# Side-chain swaps in a nanobody against a CheX-like protein

The target is a chemotaxis phosphatase CheX-like domain-containing protein from Bacillaceae, possibly a single domain of it.

Target sequence: MTTTTTANQQSKVITHLLNGTNTTMKSIIPVAQNVSKPQLLTEPPIVEYGVLIGITGDIKGKIMLSGDPAVFSGIGGVMFGMAVEGEMLVSFSGELGNMLAGGIATIIVNEGLTTDITAPTVLQGSTKISGYKKAIQLTAGFENLGELDVMFLLDS

Starting nanobody (VHH): QWQLVESGGGLVQAGGSLRLSCTASGFTVSTVFMGWYRQTAGNEREWVAFIFISGTPDYADSVKGRFTISRDNAKNTVYLQMNSLKPEDTAVYYCAAYRFINGRKKDYWGQGTPVTVSS

Predicted structure:
Amino acid sequence: MTTTTTANQQSKVITHLLNGTNTTMKSIIPVAQNVSKPQLLTEPPIVEYGVLIGITGDIKGKIMLSGDPAVFSGIGGVMFGMAVEGEMLVSFSGELGNMLAGGIATIIVNEGLTTDITAPTVLQGSTKISGYKKAIQLTAGFENLGELDVMFLLDS
Amino acid sequence: QWQLVESGGGLVQAGGSLRLSCTASGFTVSTVFMGWYRQTAGNEREWVAFIFISGTPDYADSVKGRFTISRDNAKNTVYLQMNSLKPEDTAVYYCAAYRFINGRKKDYWGQGTPVTVSS
Repeated sequence: MTTTTTANQQSKVITHLLNGTNTTMKSIIPVAQNVSKPQLLTEPPIVEYGVLIGITGDIKGKIMLSGDPAVFSGIGGVMFGMAVEGEMLVSFSGELGNMLAGGIATIIVNEGLTTDITAPTVLQGSTKISGYKKAIQLTAGFENLGELDVMFLLDS
Repeated sequence: QWQLVESGGGLVQAGGSLRLSCTASGFTVSTVFMGWYRQTAGNEREWVAFIFISGTPDYADSVKGRFTISRDNAKNTVYLQMNSLKPEDTAVYYCAAYRFINGRKKDYWGQGTPVTVSS
């Protein structure tokens, strides 16, 4: 790691991550959306349904996209014009997470940083997430569909 | 000029098989979401099968276990292997590709290939 990142550079890296997330979600999901300000999580998140993706490089940790499965299903329905349910919902959720992480990574690289992304893991069932130093959350509201949380579970 | 061209349709007896092909030009099939739809006269197009960019397939309940979607990147072609065909499978079959960029969905459709399953 470039573990020698100063406090000012760490704040800049986090800003790129947050802005990259908003930009990517608006680019890949063709639904009107309102994205919240970031918030620092003070308790370990518990996720009922979500997609977990690892990040390495100048940013180390994980990205979690989580929310009601019905919101994922609704997004998929708008994107493909068909019902997205059952096993297809799980496959789609993973693909959505992968698209989000890939888009974020591209934006971070364009800012002169290095990063790499792992394959997505879909989480089903109540899961408590731990093993990070800091967790930052954005909430995206999708018109007529509901909300999804994007959590950054950072090692630094 | 992005194109999809379907082929392989025809007349087949119930219980038979057909393989449909969808050959793309102007883009690479492994970089987009692709699927097969079908349409009977007077009805909306019905989703049949889908292949994600990752290569993961999925199917409508009505064809699950009988149809298989696959992708050959070297030939830039997506296939629909249709087995155990029923008269209810009679339709015009369309290949579709979807791309999501700049907040917009871009669709690409072939012209369709007719399939008739006789009883």

Numbering runs sequentially along each chain, with no antibody scheme. Structures and outcomes alike come from computer prediction, and nothing here is measured in an assay.

The site is largely hydrophobic. Target helices supply I28, M79, F80, M88, F92 and M99, and loops add P30 and M82. The target's S27, E87, S91 and E95 offer polar partners. The nanobody meets this surface with all three CDRs and some framework. Each step is made on the best design so far and compared with it.

## 1. V32A/F100I

V32A/F100I is predicted to bind better than the start, and both swaps carry forward. In CDR3, F100 rests against target I28, P30, M79 and F80. Isoleucine keeps all but F80, which the nanobody's F52 now reaches, while nanobody K105 loses its hydrogen bond to the target M79 backbone. Position 32 in CDR1 has no lasting contact either way. A compact aliphatic side chain may fit this patch better, but the two swaps can't be credited separately.

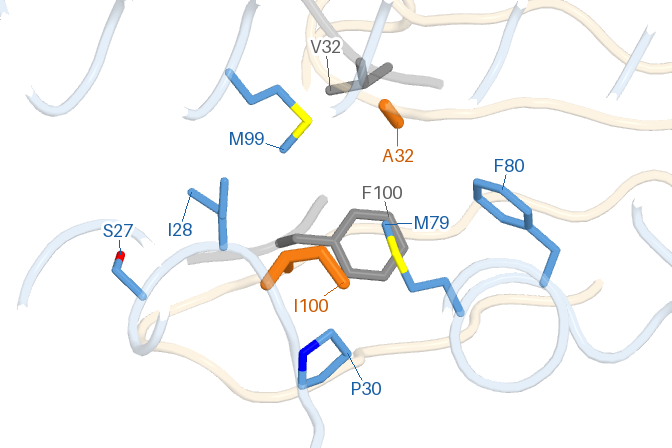
V32A/F100I with target I28, P30, M79 and F80, showing old side chains in gray, new ones in orange and target residues in blue. Throughout, dashed lines are the polar contacts of just the one model drawn; the discussion ignores those that don't recur across predictions.

## 2. F33N

F33N underperforms in silico and is dropped. The CDR1 phenylalanine spans target M79, F80, E95 and M99, whereas asparagine reaches only F80. Nanobody I100 also loses touch with target M79. A short polar side chain probably leaves this greasy surface poorly covered.

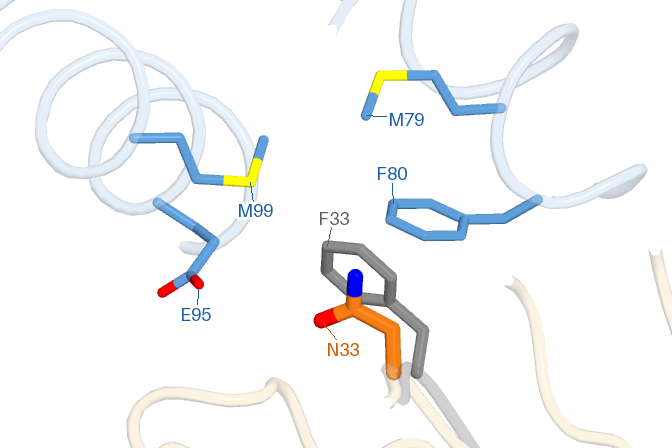
F33N beside target M79, F80, E95 and M99.

## 3. F33R/I53R

The calculation strongly disfavors F33R/I53R. Beforehand, F33 sits among mostly nonpolar target side chains, and the backbone of I53 in CDR2 hydrogen-bonds to target E95. The variant can't be placed reliably, so its contacts are unknown. Burying a charge at 33 is a plausible cost, though either arginine could be responsible.

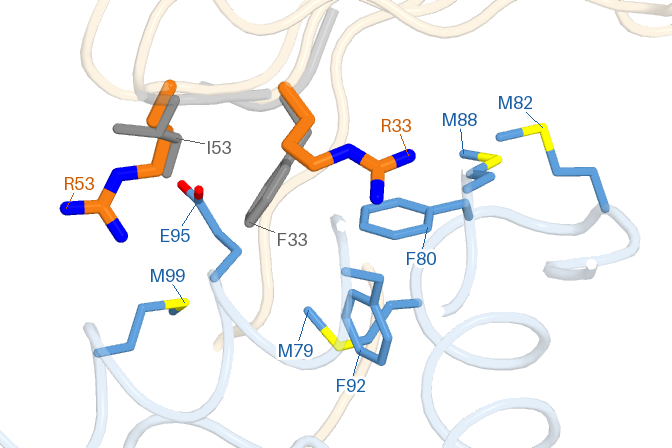
F33R/I53R overlaid on the earlier pose, with target M79, F80, E95 and M99.

## 4. G103N/R104I

G103N/R104I, in CDR3, comes out far behind in the prediction. G103 makes a main-chain hydrogen bond with the backbone of target S27, and R104 only grazes target P30. No dependable binding geometry emerges after the swaps. Glycine allows backbone angles that most residues resist, so the loop may change shape, but the isoleucine could contribute too.

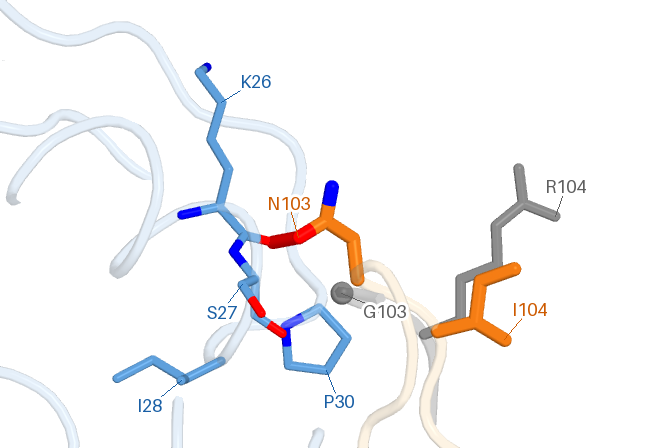
G103N/R104I near target K26, S27, I28 and P30.

## 5. F52V/S54N

With F52V/S54N, the nanobody is predicted to bind much worse. In CDR2, F52 lies against target F80, M88, S91, F92 and E95, while S54 hydrogen-bonds to that glutamate through both backbone and side chain. The new complex is too uncertain to read. The pair may disturb packing and polar anchoring together, and this step can't tell those effects apart.

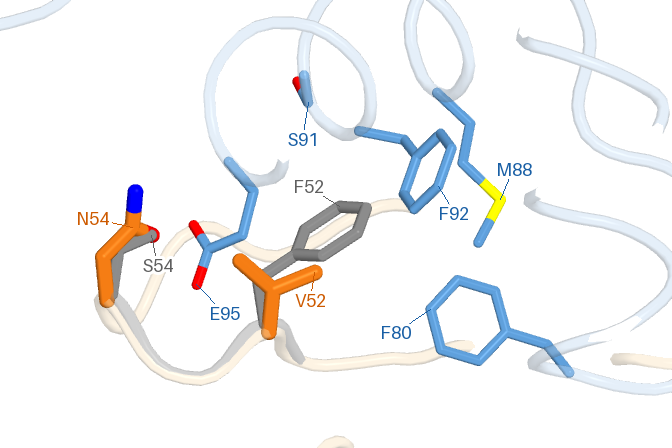
F52V/S54N superimposed on the earlier pose, with target F80, M88, S91, F92 and E95.

## 6. K105R

K105R underperforms by a wide margin in silico. This CDR3 lysine lies along target P30 and M79 and, in the best design so far, hydrogen-bonds to the backbone of target V78. Arginine preserves the charge but yields no trustworthy placement. Lysine's slim chain and compact tip may suit the spot in a way that a broad guanidinium group does not.

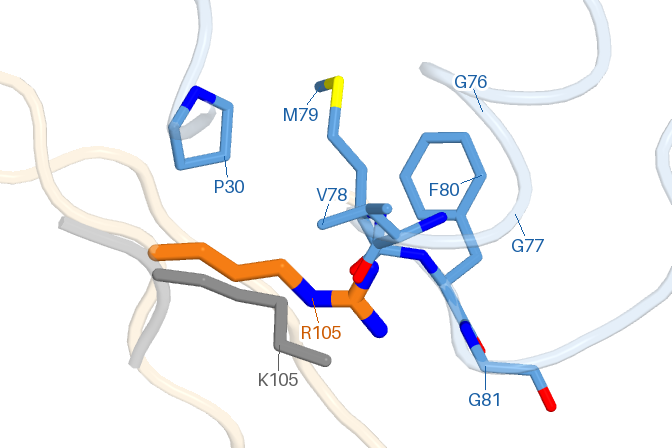
K105R laid onto the earlier pose, with target P30, V78, M79 and F80.

## 7. K106Y

K106Y is strongly favored by the calculation and joins the best design so far. Neither lysine nor tyrosine holds a steady contact with the target from this CDR3 position, so the contacts don't explain the gain. An effect on the loop's own conformation is possible.

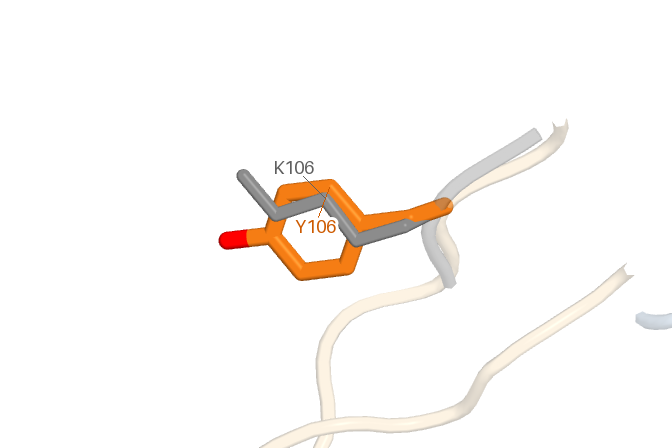
K106Y, with no target residue near enough to draw.

## 8. G103V

G103V is predicted to bind far worse. The main-chain hydrogen bond moves from target S27 to K26, and valine presses against target K26, V31 and Q33. Nanobody I100 gains contact with target S27, and K105 bonds to the target M79 backbone. However, nanobody F33, Y37 and F50 lose target E95, M82 and M88, respectively. Making room for a side chain here seems to cost packing elsewhere, despite the added local contacts.

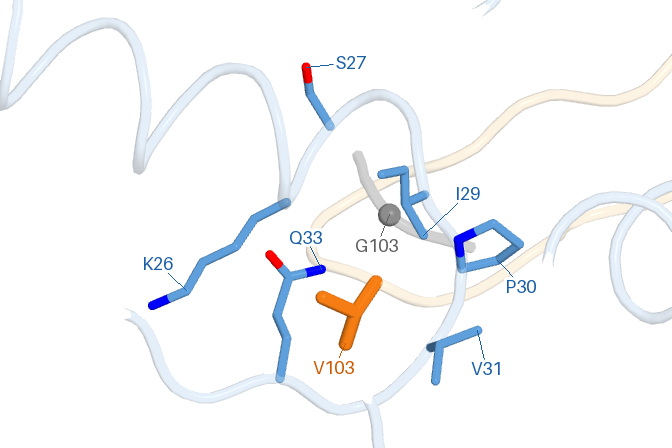
G103V among target K26, S27, V31 and Q33.

## 9. K105Y

The prediction puts K105Y far behind. A rigid aromatic ring is a poor mimic of the lysine that stretches past target P30 and M79 to the V78 backbone, and the variant has no reliable pose. Taken with K105R, this suggests that lysine's particular shape and reach matter.

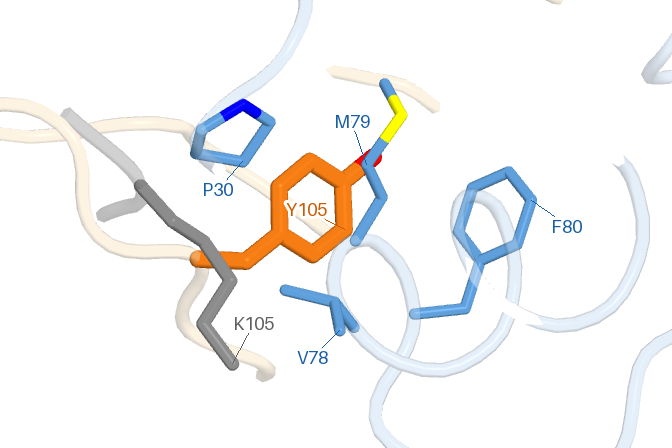
K105Y with target P30, V78, M79 and F80.

## 10. G103S

G103S is heavily disfavored by the calculation. Serine hydrogen-bonds to the backbone of target K26, and nanobody D58 gains a bond to target S91, but the main-chain link to target S27 is gone. Since even a small side chain loses that link, the requirement is probably glycine's backbone geometry.

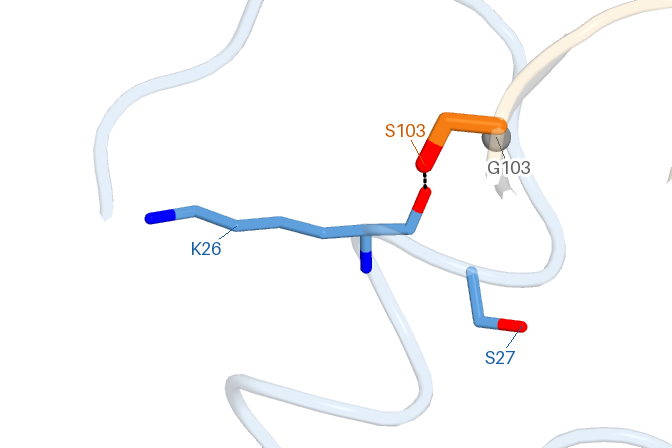
G103S next to target K26 and S27.

## 11. F33V

F33V comes out behind in the prediction. Like asparagine, valine keeps target F80 and gives up M79, E95 and M99. Hydrophobicity alone therefore seems insufficient, and the position likely needs the breadth of the ring.

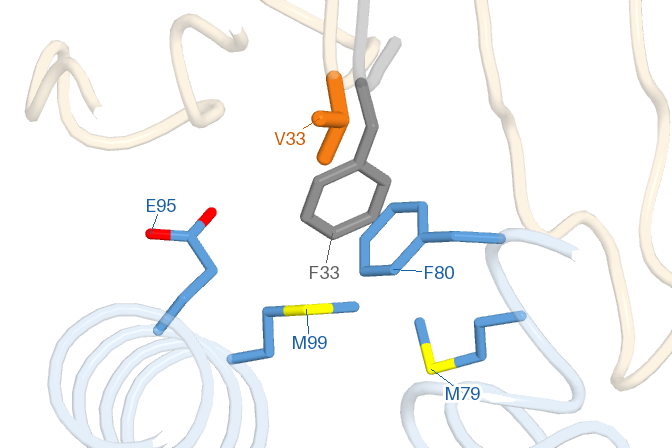
F33V facing target M79, F80, E95 and M99.

## 12. F52V

On its own, F52V is predicted to bind much worse. The ring covers target M88, S91, F92 and E95 at this point, and with valine the nanobody's placement becomes uncertain. Valine is presumably too short to cover that helical face. This swap could be enough to explain step 5, although the effect of S54N remains unknown.

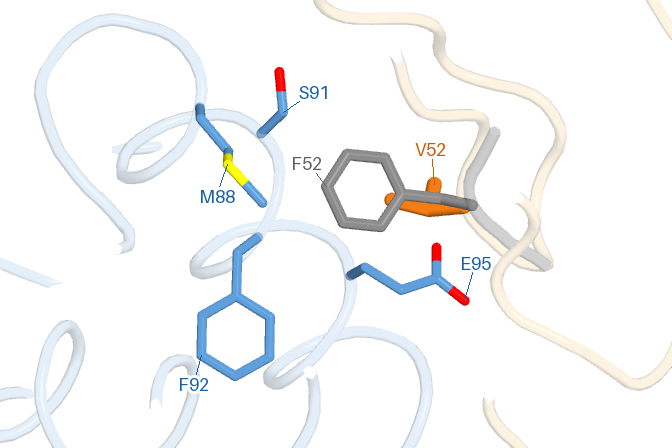
F52V with target M88, S91, F92 and E95.

## 13. P57I

P57I outperforms the best design so far by a large margin in silico and is kept. Neither residue at this CDR2 position makes lasting contact with the target. Next door, nanobody D58 trades its hydrogen bond to the target M88 backbone for one to target S91. Removing proline's constraint may let the segment settle differently. That bond is no guarantee of a gain, since it also appears with G103S.

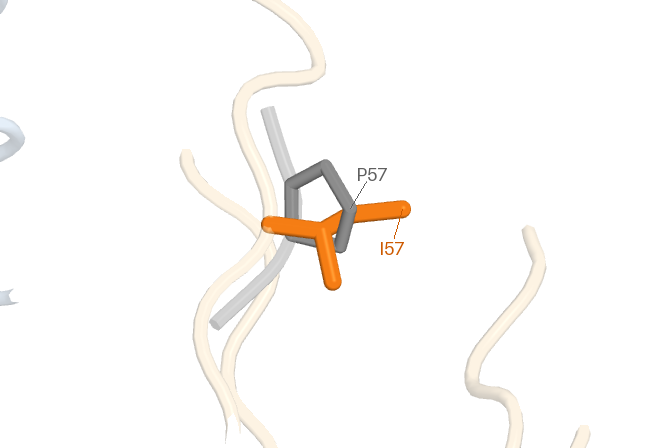
P57I, with no target residue within drawing range.

## 14. T56I/K105R

T56I/K105R falls far behind in the prediction. In CDR2, T56 only brushes target S91, whereas isoleucine leans on target M88. Arginine at 105 keeps target M79 but abandons P30 and the V78 bond. It instead touches target I28 and hydrogen-bonds with S27 and the backbones of I28 and M79.

The whole nanobody shifts. Its Y37 bonds to the target F80 backbone, and its W47 and F52 reach target A83 and M82. Meanwhile, its F33, Y37 and W47 lose target M79, M82 and M88, respectively. Step 6 makes arginine the likelier cause, though T56I is not tested alone.

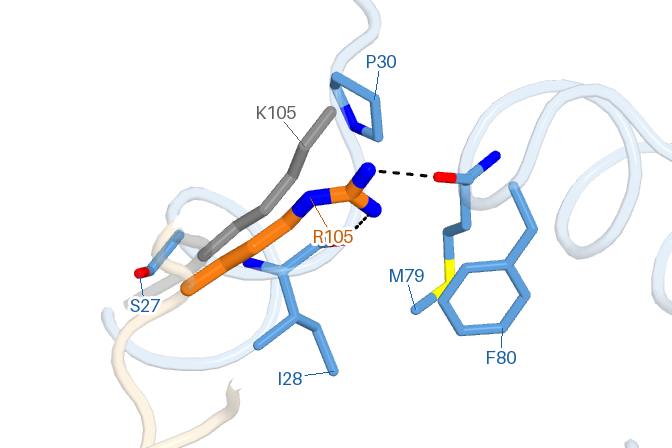
K105R with the old binder laid onto the new pose, beside target S27, I28, P30, M79 and F80.

## 15. F50W/I100L

The calculation disfavors F50W/I100L by a large margin. F50 in CDR2 contacts target F80, M82 and M88, and the bulkier tryptophan loses M82. Leucine at 100 retains target I28 and P30 but loses M79. Both swaps preserve hydrophobic character, which points to shape as the problem without showing which matters more.

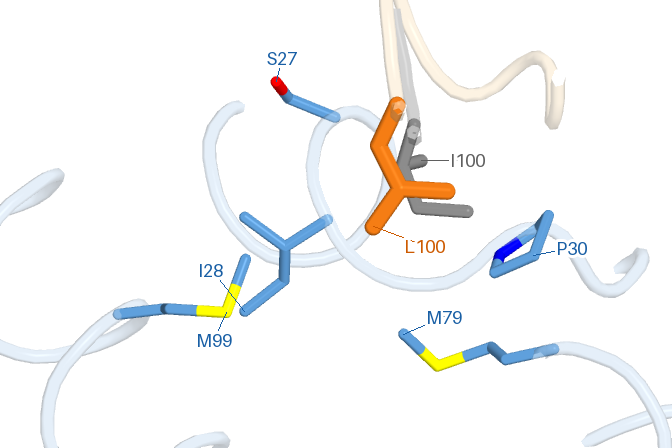
I100L near target I28, P30, M79 and M99.

## 16. N102L

N102L comes out about level in the prediction, so asparagine stays. Either side chain at this CDR3 position merely skims target K26 and S27. With so little surface engaged, extra hydrophobicity apparently has little to offer.

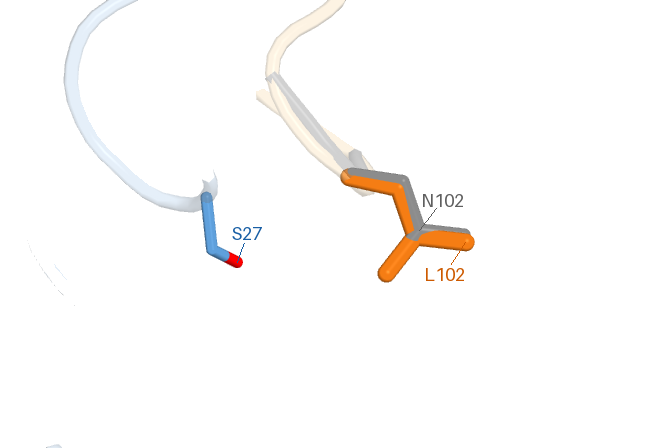
N102L alongside target S27.

## 17. F52Y

F52Y is predicted to bind about as well as the best design so far and is not adopted. Tyrosine keeps the ring's contacts with target F80, M88, S91, F92 and E95, and adds a hydrogen bond to the M88 backbone. That bond may only repay the cost of stripping water from the hydroxyl. Set against valine, the result suggests that the ring is what counts.

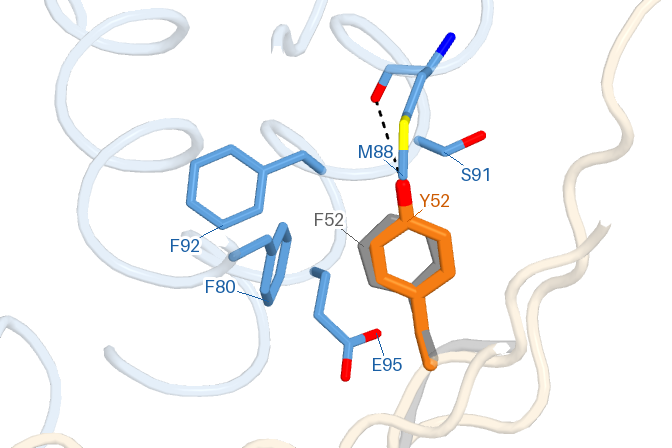
F52Y against target F80, M88, S91, F92 and E95.

## 18. G103D

G103D underperforms in silico, and glycine remains. Aspartate loses the main-chain bond to target S27 and makes only glancing contact with target K26, S27 and P30. The missing bond matches the valine and serine variants, though the contacts don't explain why this penalty is milder.

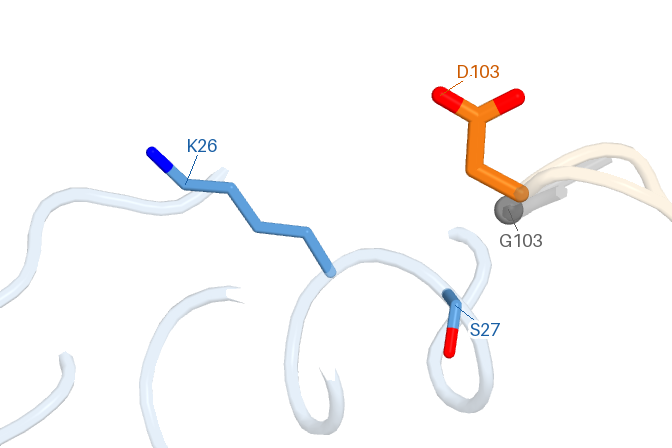
G103D beside target K26 and S27.

## The best design and what this target wants

The best design overall is the one from step 13, carrying V32A/P57I/F100I/K106Y. It is predicted to bind far better than the start, and its interface is modelled with confidence.

Final sequence: QWQLVESGGGLVQAGGSLRLSCTASGFTVSTAFMGWYRQTAGNEREWVAFIFISGTIDYADSVKGRFTISRDNAKNTVYLQMNSLKPEDTAVYYCAAYRIINGRKYDYWGQGTPVTVSS

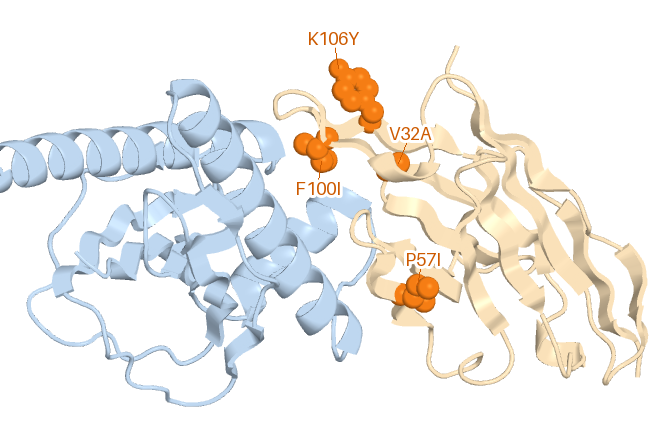
The final complex, with the target in pale blue, the nanobody in pale orange and side chains that differ from the start as orange spheres.

The predictions favor aromatic cover over the target's methionines and phenylalanines. Nanobody F33 spans target M79, F80 and M99, while phenylalanine or tyrosine at 52 covers the target helix from M88 to E95. Nanobody Y37, W47, F50 and Y98 complete the packing around target F80, M82 and M88. Isoleucine at 100 appears to suit target I28, P30 and M79, although that evidence comes from paired swaps.

Around this core, the predictions favor glycine at 103 for its backbone bond to target S27, and lysine at 105 for its reach to the target V78 backbone. In the final model, nanobody I53 and S54 hydrogen-bond to target E95, and D58 to target S91. Framework K64 forms a salt bridge with target E87, which also lies near the like-charged nanobody D58. Positions without steady contact matter too, as isoleucine at 57 and tyrosine at 106 each bring a large predicted gain.

The calculations argue against shrinking the rings at 33 or 52, replacing G103, or putting arginine or tyrosine at 105. They also disfavor the seemingly conservative pair F50W/I100L, and swaps that win local contacts while loosening the aromatic core.